Biochemist: The target is a winged helix-turn-helix from Piscibacillus: MPCGKNQTTLSPSQIQLFLAVINQHKTFNDIRLGVNLPVFKVRSALRELQQADYIQIKDDDYYLTEKGRHSLSN

The starting binder is an antibody Fv, numbered sequentially along each chain: VH: EVQLVESGGGLVQPGRSLRLSCAASGFISSNDSMHWVRQVPGKGLEWVSGIQQALDDIGYVKSVKGRFTISRDNAKNSLYLQMNSLRAEDTALYYCVKYSYDIFTGRLSDSWGQGTLVTVSS VL: DIQMTQSPSTLSASVGDRVTITCRASQSDSFLLAWYQQKPGKAPKFLIYKAGKLQRGTPSRFSGSGDGTEFSLTISSLQPDDFATYYCLERVGVDYTFGQGTKVEIK

Backbone model:
Amino acid sequence: MPCGKNQTTLSPSQIQLFLAVINQHKTFNDIRLGVNLPVFKVRSALRELQQADYIQIKDDDYYLTEKGRHSLSN
Amino acid sequence: EVQLVESGGGLVQPGRSLRLSCAASGFISSNDSMHWVRQVPGKGLEWVSGIQQALDDIGYVKSVKGRFTISRDNAKNSLYLQMNSLRAEDTALYYCVKYSYDIFTGRLSDSWGQGTLVTVSS
Amino acid sequence: DIQMTQSPSTLSASVGDRVTITCRASQSDSFLLAWYQQKPGKAPKFLIYKAGKLQRGTPSRFSGSGDGTEFSLTISSLQPDDFATYYCLERVGVDYTFGQGTKVEIK
Repeated sequence: MPCGKNQTTLSPSQIQLFLAVINQHKTFNDIRLGVNLPVFKVRSALRELQQADYIQIKDDDYYLTEKGRHSLSN
Repeated sequence: EVQLVESGGGLVQPGRSLRLSCAASGFISSNDSMHWVRQVPGKGLEWVSGIQQALDDIGYVKSVKGRFTISRDNAKNSLYLQMNSLRAEDTALYYCVKYSYDIFTGRLSDSWGQGTLVTVSS
Repeated sequence: DIQMTQSPSTLSASVGDRVTITCRASQSDSFLLAWYQQKPGKAPKFLIYKAGKLQRGTPSRFSGSGDGTEFSLTISSLQPDDFATYYCLERVGVDYTFGQGTKVEIK
């Protein structure tokens, strides 16, 4: 079964890092610090994760979806 | 608590190559970034190169691009800097540095080795 | 292309003085700014991260502040142990940029 909607360019290890950080932190700045990447790369990755239904955005904060939580627990 | 030990420095002529190694004595996460920072004796710190393999992120200071290559061997818990086409201005003490972000506490931390001296002279 | 401008280059002060070192960043990402202390013959020591948070073991006489691209490190009452060179650092991904350093000399 493919992970996400077949649109992510992130590797499985990259996805796991982002999901682990988002599981602990909600704001863009805390997430950026946790993954230690330039702003444009973080924004691109978060957009891909949202489009693949791993995360959702509410009031500028980032949260795991059910799919995101399940993928991280695996 | 990670100890970093650099090696491979020495005296070489301009145009020659050296390979620096940095051995770690504790756990290095694939998410940690590793760096080389150099310092000419009596002068300031200059970042040279960094690598974060989990994110396929590698960087170099402009003056070494195309001449230096950073790499990591997770099985040997080691960081390397291949330095080709060495110049007199590459003379410096080279530090190995580990940078970590603790996702649970939000704290940043680092570890520095003692440095290995590279002298490029005729 | 990150640039860090640090001032002054050298600062002479007496024990007990309030000392302030400034750093100007070319980017407005103050969240990642750090300060390091280096004594002769030793590796740099991490003092402050996120512009103003004290690293574990940093004495409380050290403080950091900043807004946008202007940052400062302050030692509220200089001690003999504070004779050192101080560097600011900006991180963007794996790319580091150090300031040129400030040598604090005890009068």

Where do they meet?

Structural biologist: Along the target's helices and loops, roughly from Ser13 to Lys41. All structures and outcomes here are computed predictions, untested by experiment. Each trial starts from the best design so far and is compared with it.

Biochemist: What happens in trial 1, with heavy-chain p.Ile103Ser and light-chain p.Phe31Leu?

Structural biologist: The isoleucine touches target Ala20 and Gln24, its backbone hydrogen-bonding to His25; the phenylalanine touches target Asn29 and Leu33. The pair is predicted to destabilize the complex and is dropped. No reliable pose emerges, so lost hydrophobic surface is only a guess.

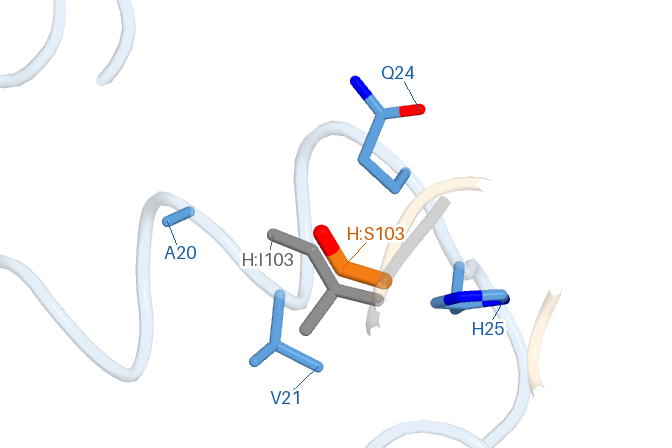
Heavy-chain p.Ile103Ser near target Ala20, Gln24 and His25, with the old side chain gray, the new orange and the target blue. These views use one predicted model apiece and draw its polar contacts as dashes; the description keeps to bonds found in a majority of the models.

Biochemist: And heavy-chain p.Phe104Tyr with light-chain p.Leu32Phe?

Structural biologist: The originals rest against target Gln24 and Leu33, respectively. This design is superior by the score, and both mutations stay. The partners are unchanged; larger side chains may cover them better, though neither mutation can be credited alone.

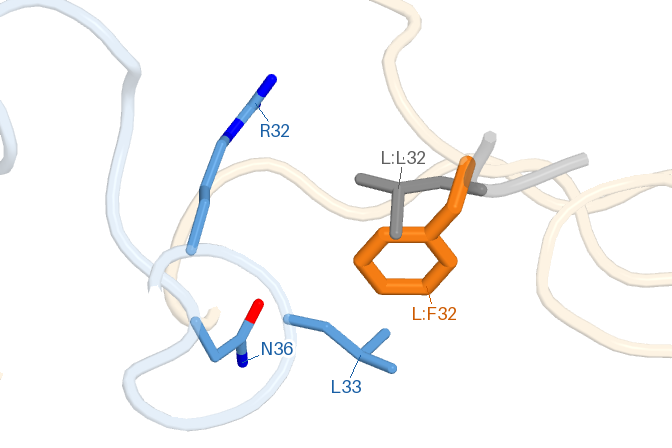
Light-chain p.Leu32Phe beside target Leu33.

Biochemist: Trial 3 combines heavy-chain p.Tyr101Phe and light-chain p.Val92Asp.

Structural biologist: The tyrosine, in CDR-H3, hydrogen-bonds to target His25 and touches Leu33 and Gly34; the valine, in CDR-L3, meets target Pro38. The mutations are predicted to stabilize the complex greatly and are kept. Phenylalanine packs against the tyrosine's partners without the hydroxyl. Aspartate retains target Pro38, adding a salt bridge to Arg32 and a hydrogen bond to the Val39 backbone. Either the ring's fit or these polar links could explain the gain.

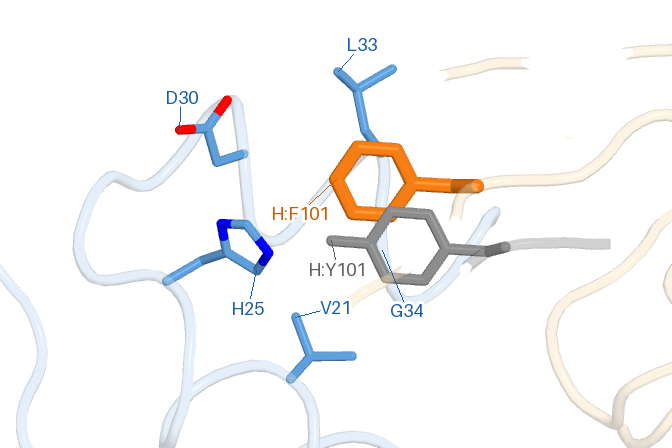
Heavy-chain p.Tyr101Phe near target His25, Leu33 and Gly34.

Biochemist: What about heavy-chain p.Gln52Asn and p.Ala54Leu, in CDR-H2?

Structural biologist: The glutamine touches target Asn36 and hydrogen-bonds to the Val35 backbone; the alanine has no consistent partner. The result is superior by the score, so both carry forward. Asparagine only grazes target Asn36, but leucine reaches Ser13 and Leu17, its backbone bonding to Gln14. Heavy-chain Leu55 and Asp56 also gain contacts, so the added packing plausibly outweighs hydrogen bonds lost nearby.

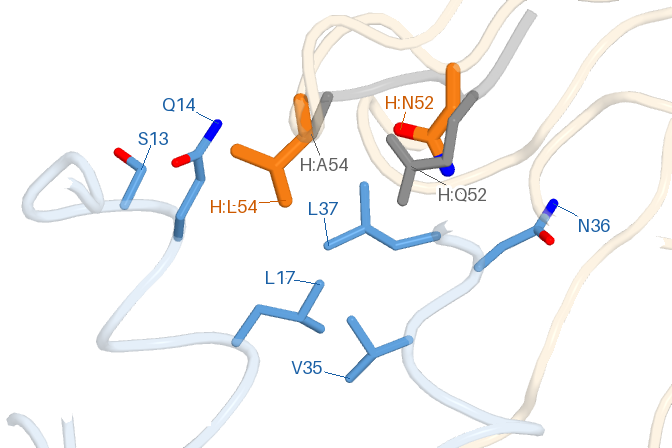
Heavy-chain p.Ala54Leu and p.Gln52Asn near target Ser13, Leu17 and Asn36.

Biochemist: Trial 5 is heavy-chain p.Asp32Tyr alone.

Structural biologist: That aspartate makes no lasting target contact, yet the mutation is predicted to destabilize the complex and is discarded. Tyrosine finds no partner either. The effect may be indirect, since heavy-chain Asn31 and Leu55 both lose target Leu17.

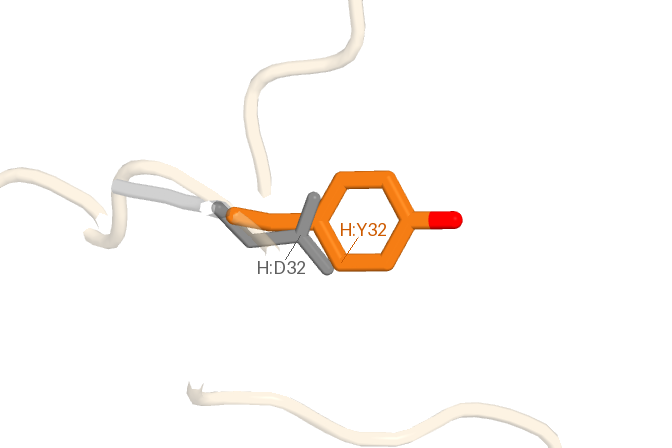
Heavy-chain p.Asp32Tyr, with no target residue close enough to draw.

Biochemist: How do heavy-chain p.Phe101Met and light-chain p.Tyr96Gln fare?

Structural biologist: The phenylalanine covers target His25, Leu33 and Gly34, while the tyrosine brushes target Asn36. Far inferior by the score, the pair is dropped. Methionine loses target His25, and glutamine has no steady partner. A flexible chain may substitute poorly for a flat ring.

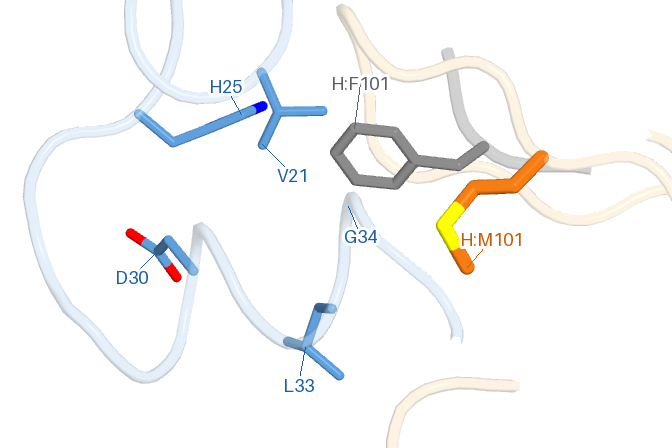
Heavy-chain p.Phe101Met near target His25, Leu33 and Gly34.

Biochemist: And heavy-chain p.Phe101Leu with light-chain p.Arg91Ser?

Structural biologist: This replaces the same ring, plus an arginine that touches target Asn36 and hydrogen-bonds to the Arg32 and Leu33 backbone. It is predicted to destabilize the complex severely and is rejected. Leucine keeps only target Gly34, and serine, probably too short, holds nothing.

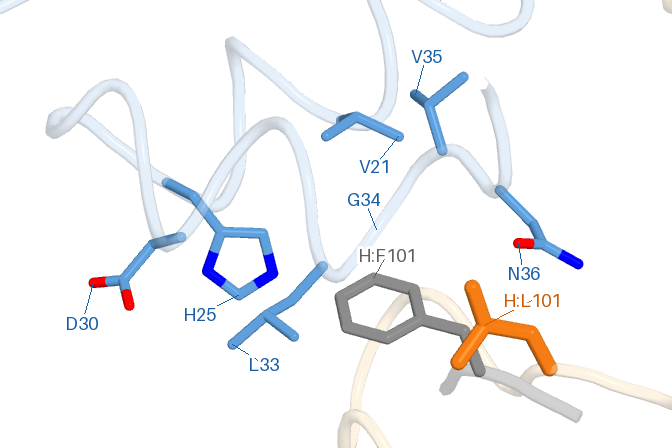
Heavy-chain p.Phe101Leu near target His25, Leu33 and Gly34.

Biochemist: Trial 8 pairs heavy-chain p.Leu54Asp with light-chain p.Asp29Tyr.

Structural biologist: The leucine contacts target Ser13, Gln14 and Leu17; the light-chain aspartate's backbone bonds to target Arg32. This variant is far inferior by the score and is set aside. Tyrosine reaches target Val39, but the new aspartate disengages and heavy-chain Leu55 loses packing. Charge probably suits the surface around target Leu17 poorly.

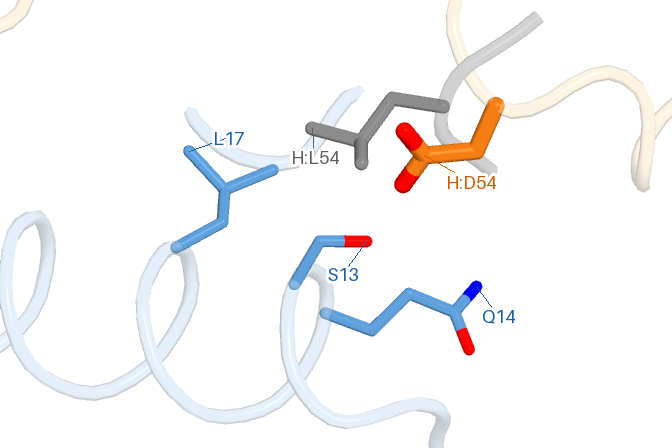
Heavy-chain p.Leu54Asp near target Ser13, Gln14 and Leu17.

Biochemist: What of heavy-chain p.Phe101Leu and p.Ile103Leu together?

Structural biologist: The ring spans target His25, Leu33 and Gly34; the isoleucine meets target Ala20, Val21, Gln24 and His25. The pair is predicted to destabilize the complex greatly, and neither stays. The leucines retain only target Gly34 and Val21, respectively, suggesting that shape matters beyond hydrophobicity.

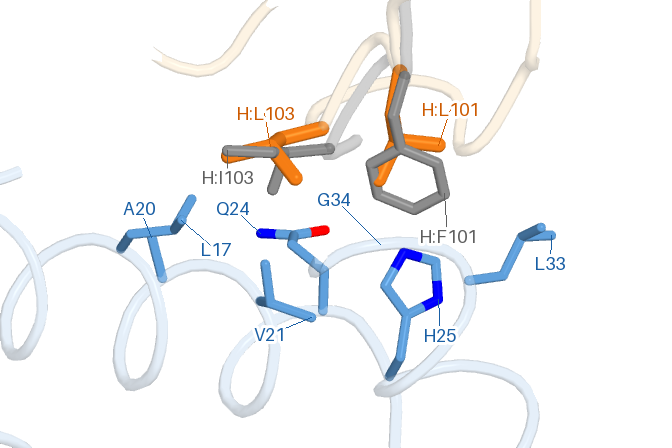
Heavy-chain p.Ile103Leu and p.Phe101Leu near target Val21, His25 and Gly34.

Biochemist: Trial 10 has heavy-chain p.Leu54Asp and p.Asp56Asn.

Structural biologist: The leucine lies against target Ser13 and Leu17, and both originals hydrogen-bond to Gln14. By the score this is far inferior, so it is dropped. The new aspartate again lacks a partner, while the asparagine's backbone bonds to target Lys41. Heavy-chain Leu55 loses the same packing as before, pointing toward the shared mutation.

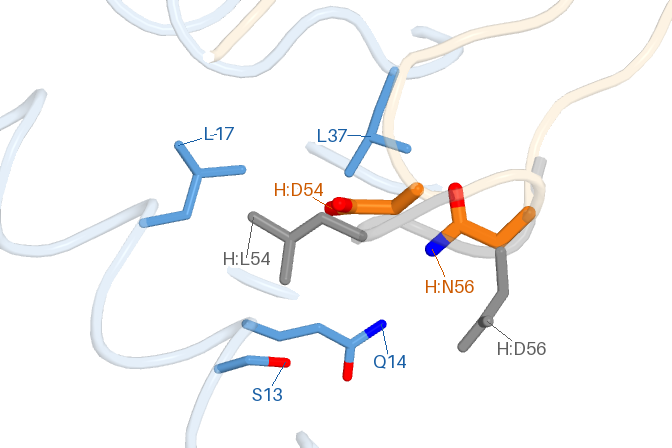
Heavy-chain p.Leu54Asp and p.Asp56Asn near target Gln14 and Leu17.

Biochemist: And heavy-chain p.Asp57Glu by itself?

Structural biologist: At this stage the aspartate only skims target Asn36, Leu37 and Pro38. The mutation is predicted to stabilize the complex and is kept. Glutamate packs against target Leu37 and Pro38 and forms a salt bridge with Lys41, as aspartate does in the starting design. Its extra methylene probably supplies the reach.

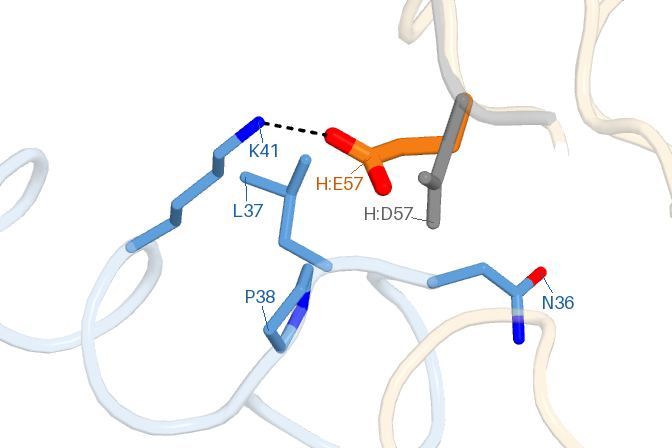
Heavy-chain p.Asp57Glu near target Leu37, Pro38 and Lys41.

Biochemist: Trial 12 brings heavy-chain p.Asn31Lys and light-chain p.Phe31Asp.

Structural biologist: The asparagine touches target Leu17; the phenylalanine covers target Asn29, Arg32 and Leu33. The design is inferior by the score and is discarded. Lysine's backbone bonds to target Asn36, while aspartate keeps only target Asn29, adding a hydrogen bond. These bonds apparently fail to repay the lost packing.

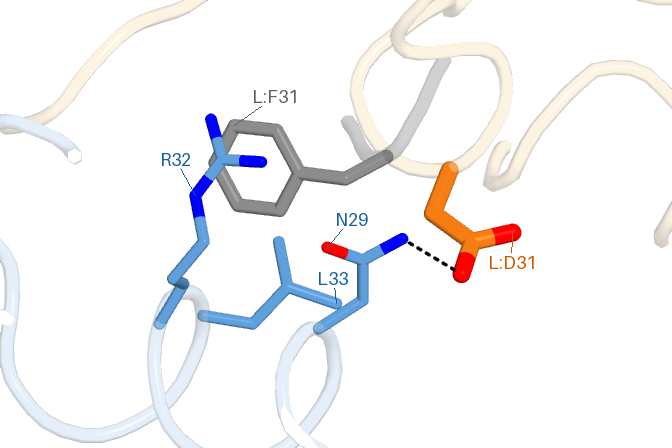
Light-chain p.Phe31Asp near target Asn29, Arg32 and Leu33.

Biochemist: What follows from heavy-chain p.Asp56Glu and p.Thr105Ala?

Structural biologist: The aspartate hydrogen-bonds to target Gln14, and the threonine grazes target His25. The score is essentially unchanged, so the best design so far stands. Glutamate only brushes target Gln14 and alanine has no regular contact, suggesting that neither original interaction is decisive.

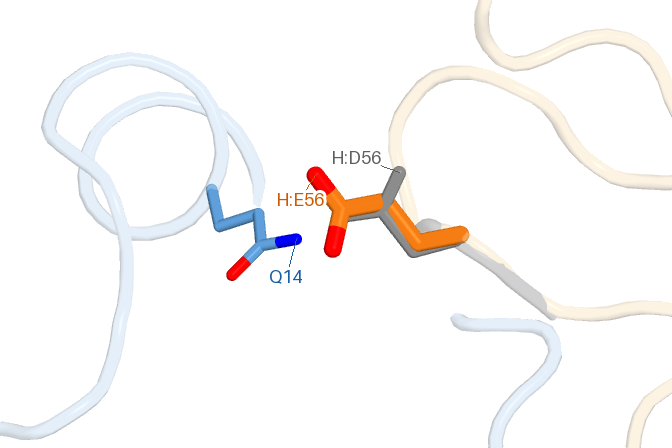
Heavy-chain p.Asp56Glu beside target Gln14.

Biochemist: And heavy-chain p.Leu54Ser with p.Phe101Leu?

Structural biologist: The leucine sits by target Ser13 and Leu17, the ring by target His25, Leu33 and Gly34. Replacing both is predicted to destabilize the complex sharply, and neither change is kept. The pose is too uncertain for contacts to explain why.

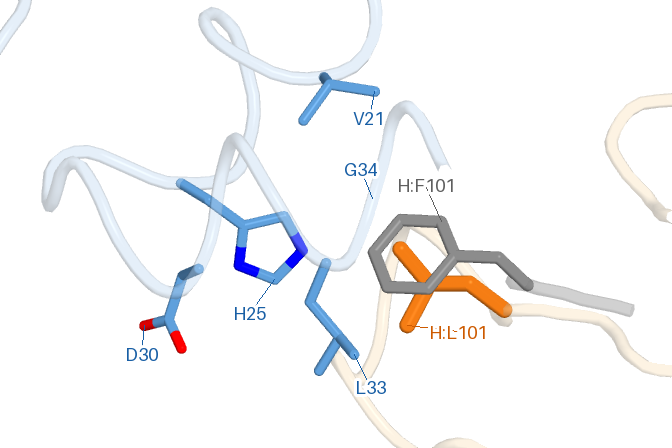
Heavy-chain p.Phe101Leu with target Val21, His25 and Leu33.

Biochemist: How about heavy-chain p.Leu54Asp with p.Phe101Arg?

Structural biologist: The originals cover those same patches around target Leu17 and Leu33. The variant is far inferior by the score and is rejected. No dependable pose results, though burying charges there would plausibly be costly.

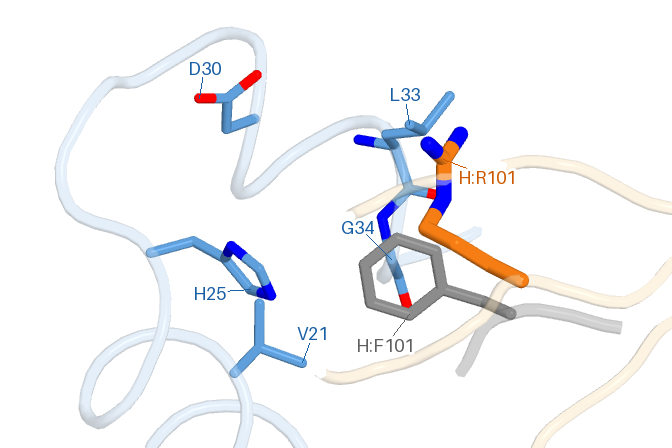
Heavy-chain p.Phe101Arg, laid onto the earlier design's pose, near target His25, Asp30 and Leu33.

Biochemist: Trial 16 combines heavy-chain p.Leu54Thr and light-chain p.Phe31Glu.

Structural biologist: The leucine contacts target Ser13, Gln14 and Leu17; the phenylalanine, target Asn29, Arg32 and Leu33. Predicted to destabilize the complex greatly, the pair is dropped. Threonine keeps only target Ser13, and glutamate bonds to target Asn29 but sits near Asp30. Lost packing and charge repulsion may both contribute.

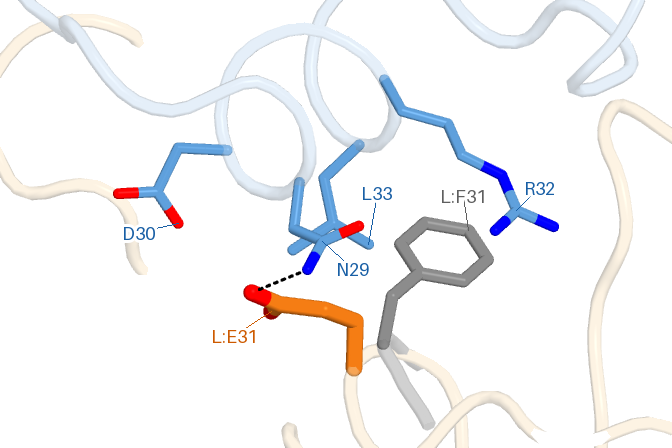
Light-chain p.Phe31Glu near target Asn29, Asp30 and Leu33.

Biochemist: Which design is best overall?

Structural biologist: The one from trial 11: VH: EVQLVESGGGLVQPGRSLRLSCAASGFISSNDSMHWVRQVPGKGLEWVSGINQLLDEIGYVKSVKGRFTISRDNAKNSLYLQMNSLRAEDTALYYCVKYSFDIYTGRLSDSWGQGTLVTVSS VL: DIQMTQSPSTLSASVGDRVTITCRASQSDSFFLAWYQQKPGKAPKFLIYKAGKLQRGTPSRFSGSGDGTEFSLTISSLQPDDFATYYCLERDGVDYTFGQGTKVEIK

It carries heavy-chain p.Gln52Asn, p.Ala54Leu, p.Asp57Glu, p.Tyr101Phe and p.Phe104Tyr, plus light-chain p.Leu32Phe and p.Val92Asp. It is far superior to the start by the score, with a confidently predicted interface.

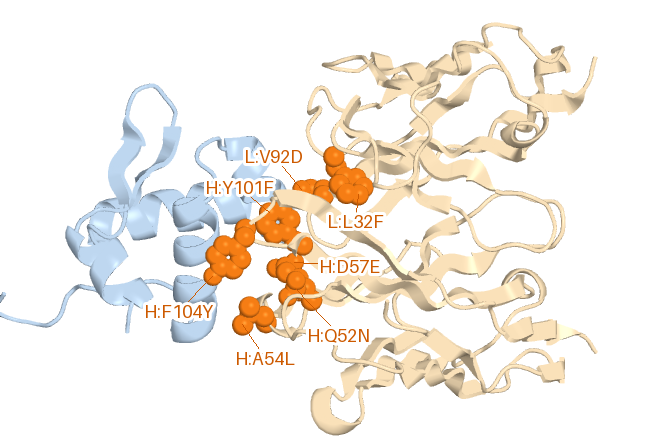
The final complex, with the target pale blue, the binder pale orange and changed side chains as orange spheres.

Biochemist: So what does this target want?

Structural biologist: The predictions favor well-fitted hydrophobic side chains: heavy-chain Phe101 and light-chain Phe31 and Phe32 around target Leu33, heavy-chain Ile103 against target Ala20 and Val21, and heavy-chain Leu54 and Leu55 over target Leu17. They favor charges with partners: heavy-chain Glu57 with target Lys41, light-chain Asp92 with target Arg32, and light-chain Arg91 with the target backbone.

Most mutations come in pairs, so individual contributions remain uncertain. Still, the predictions argue against small or polar residues at heavy-chain position 54, losing the ring at heavy-chain 101 or light-chain 31, and placing an acid beside target Asp30.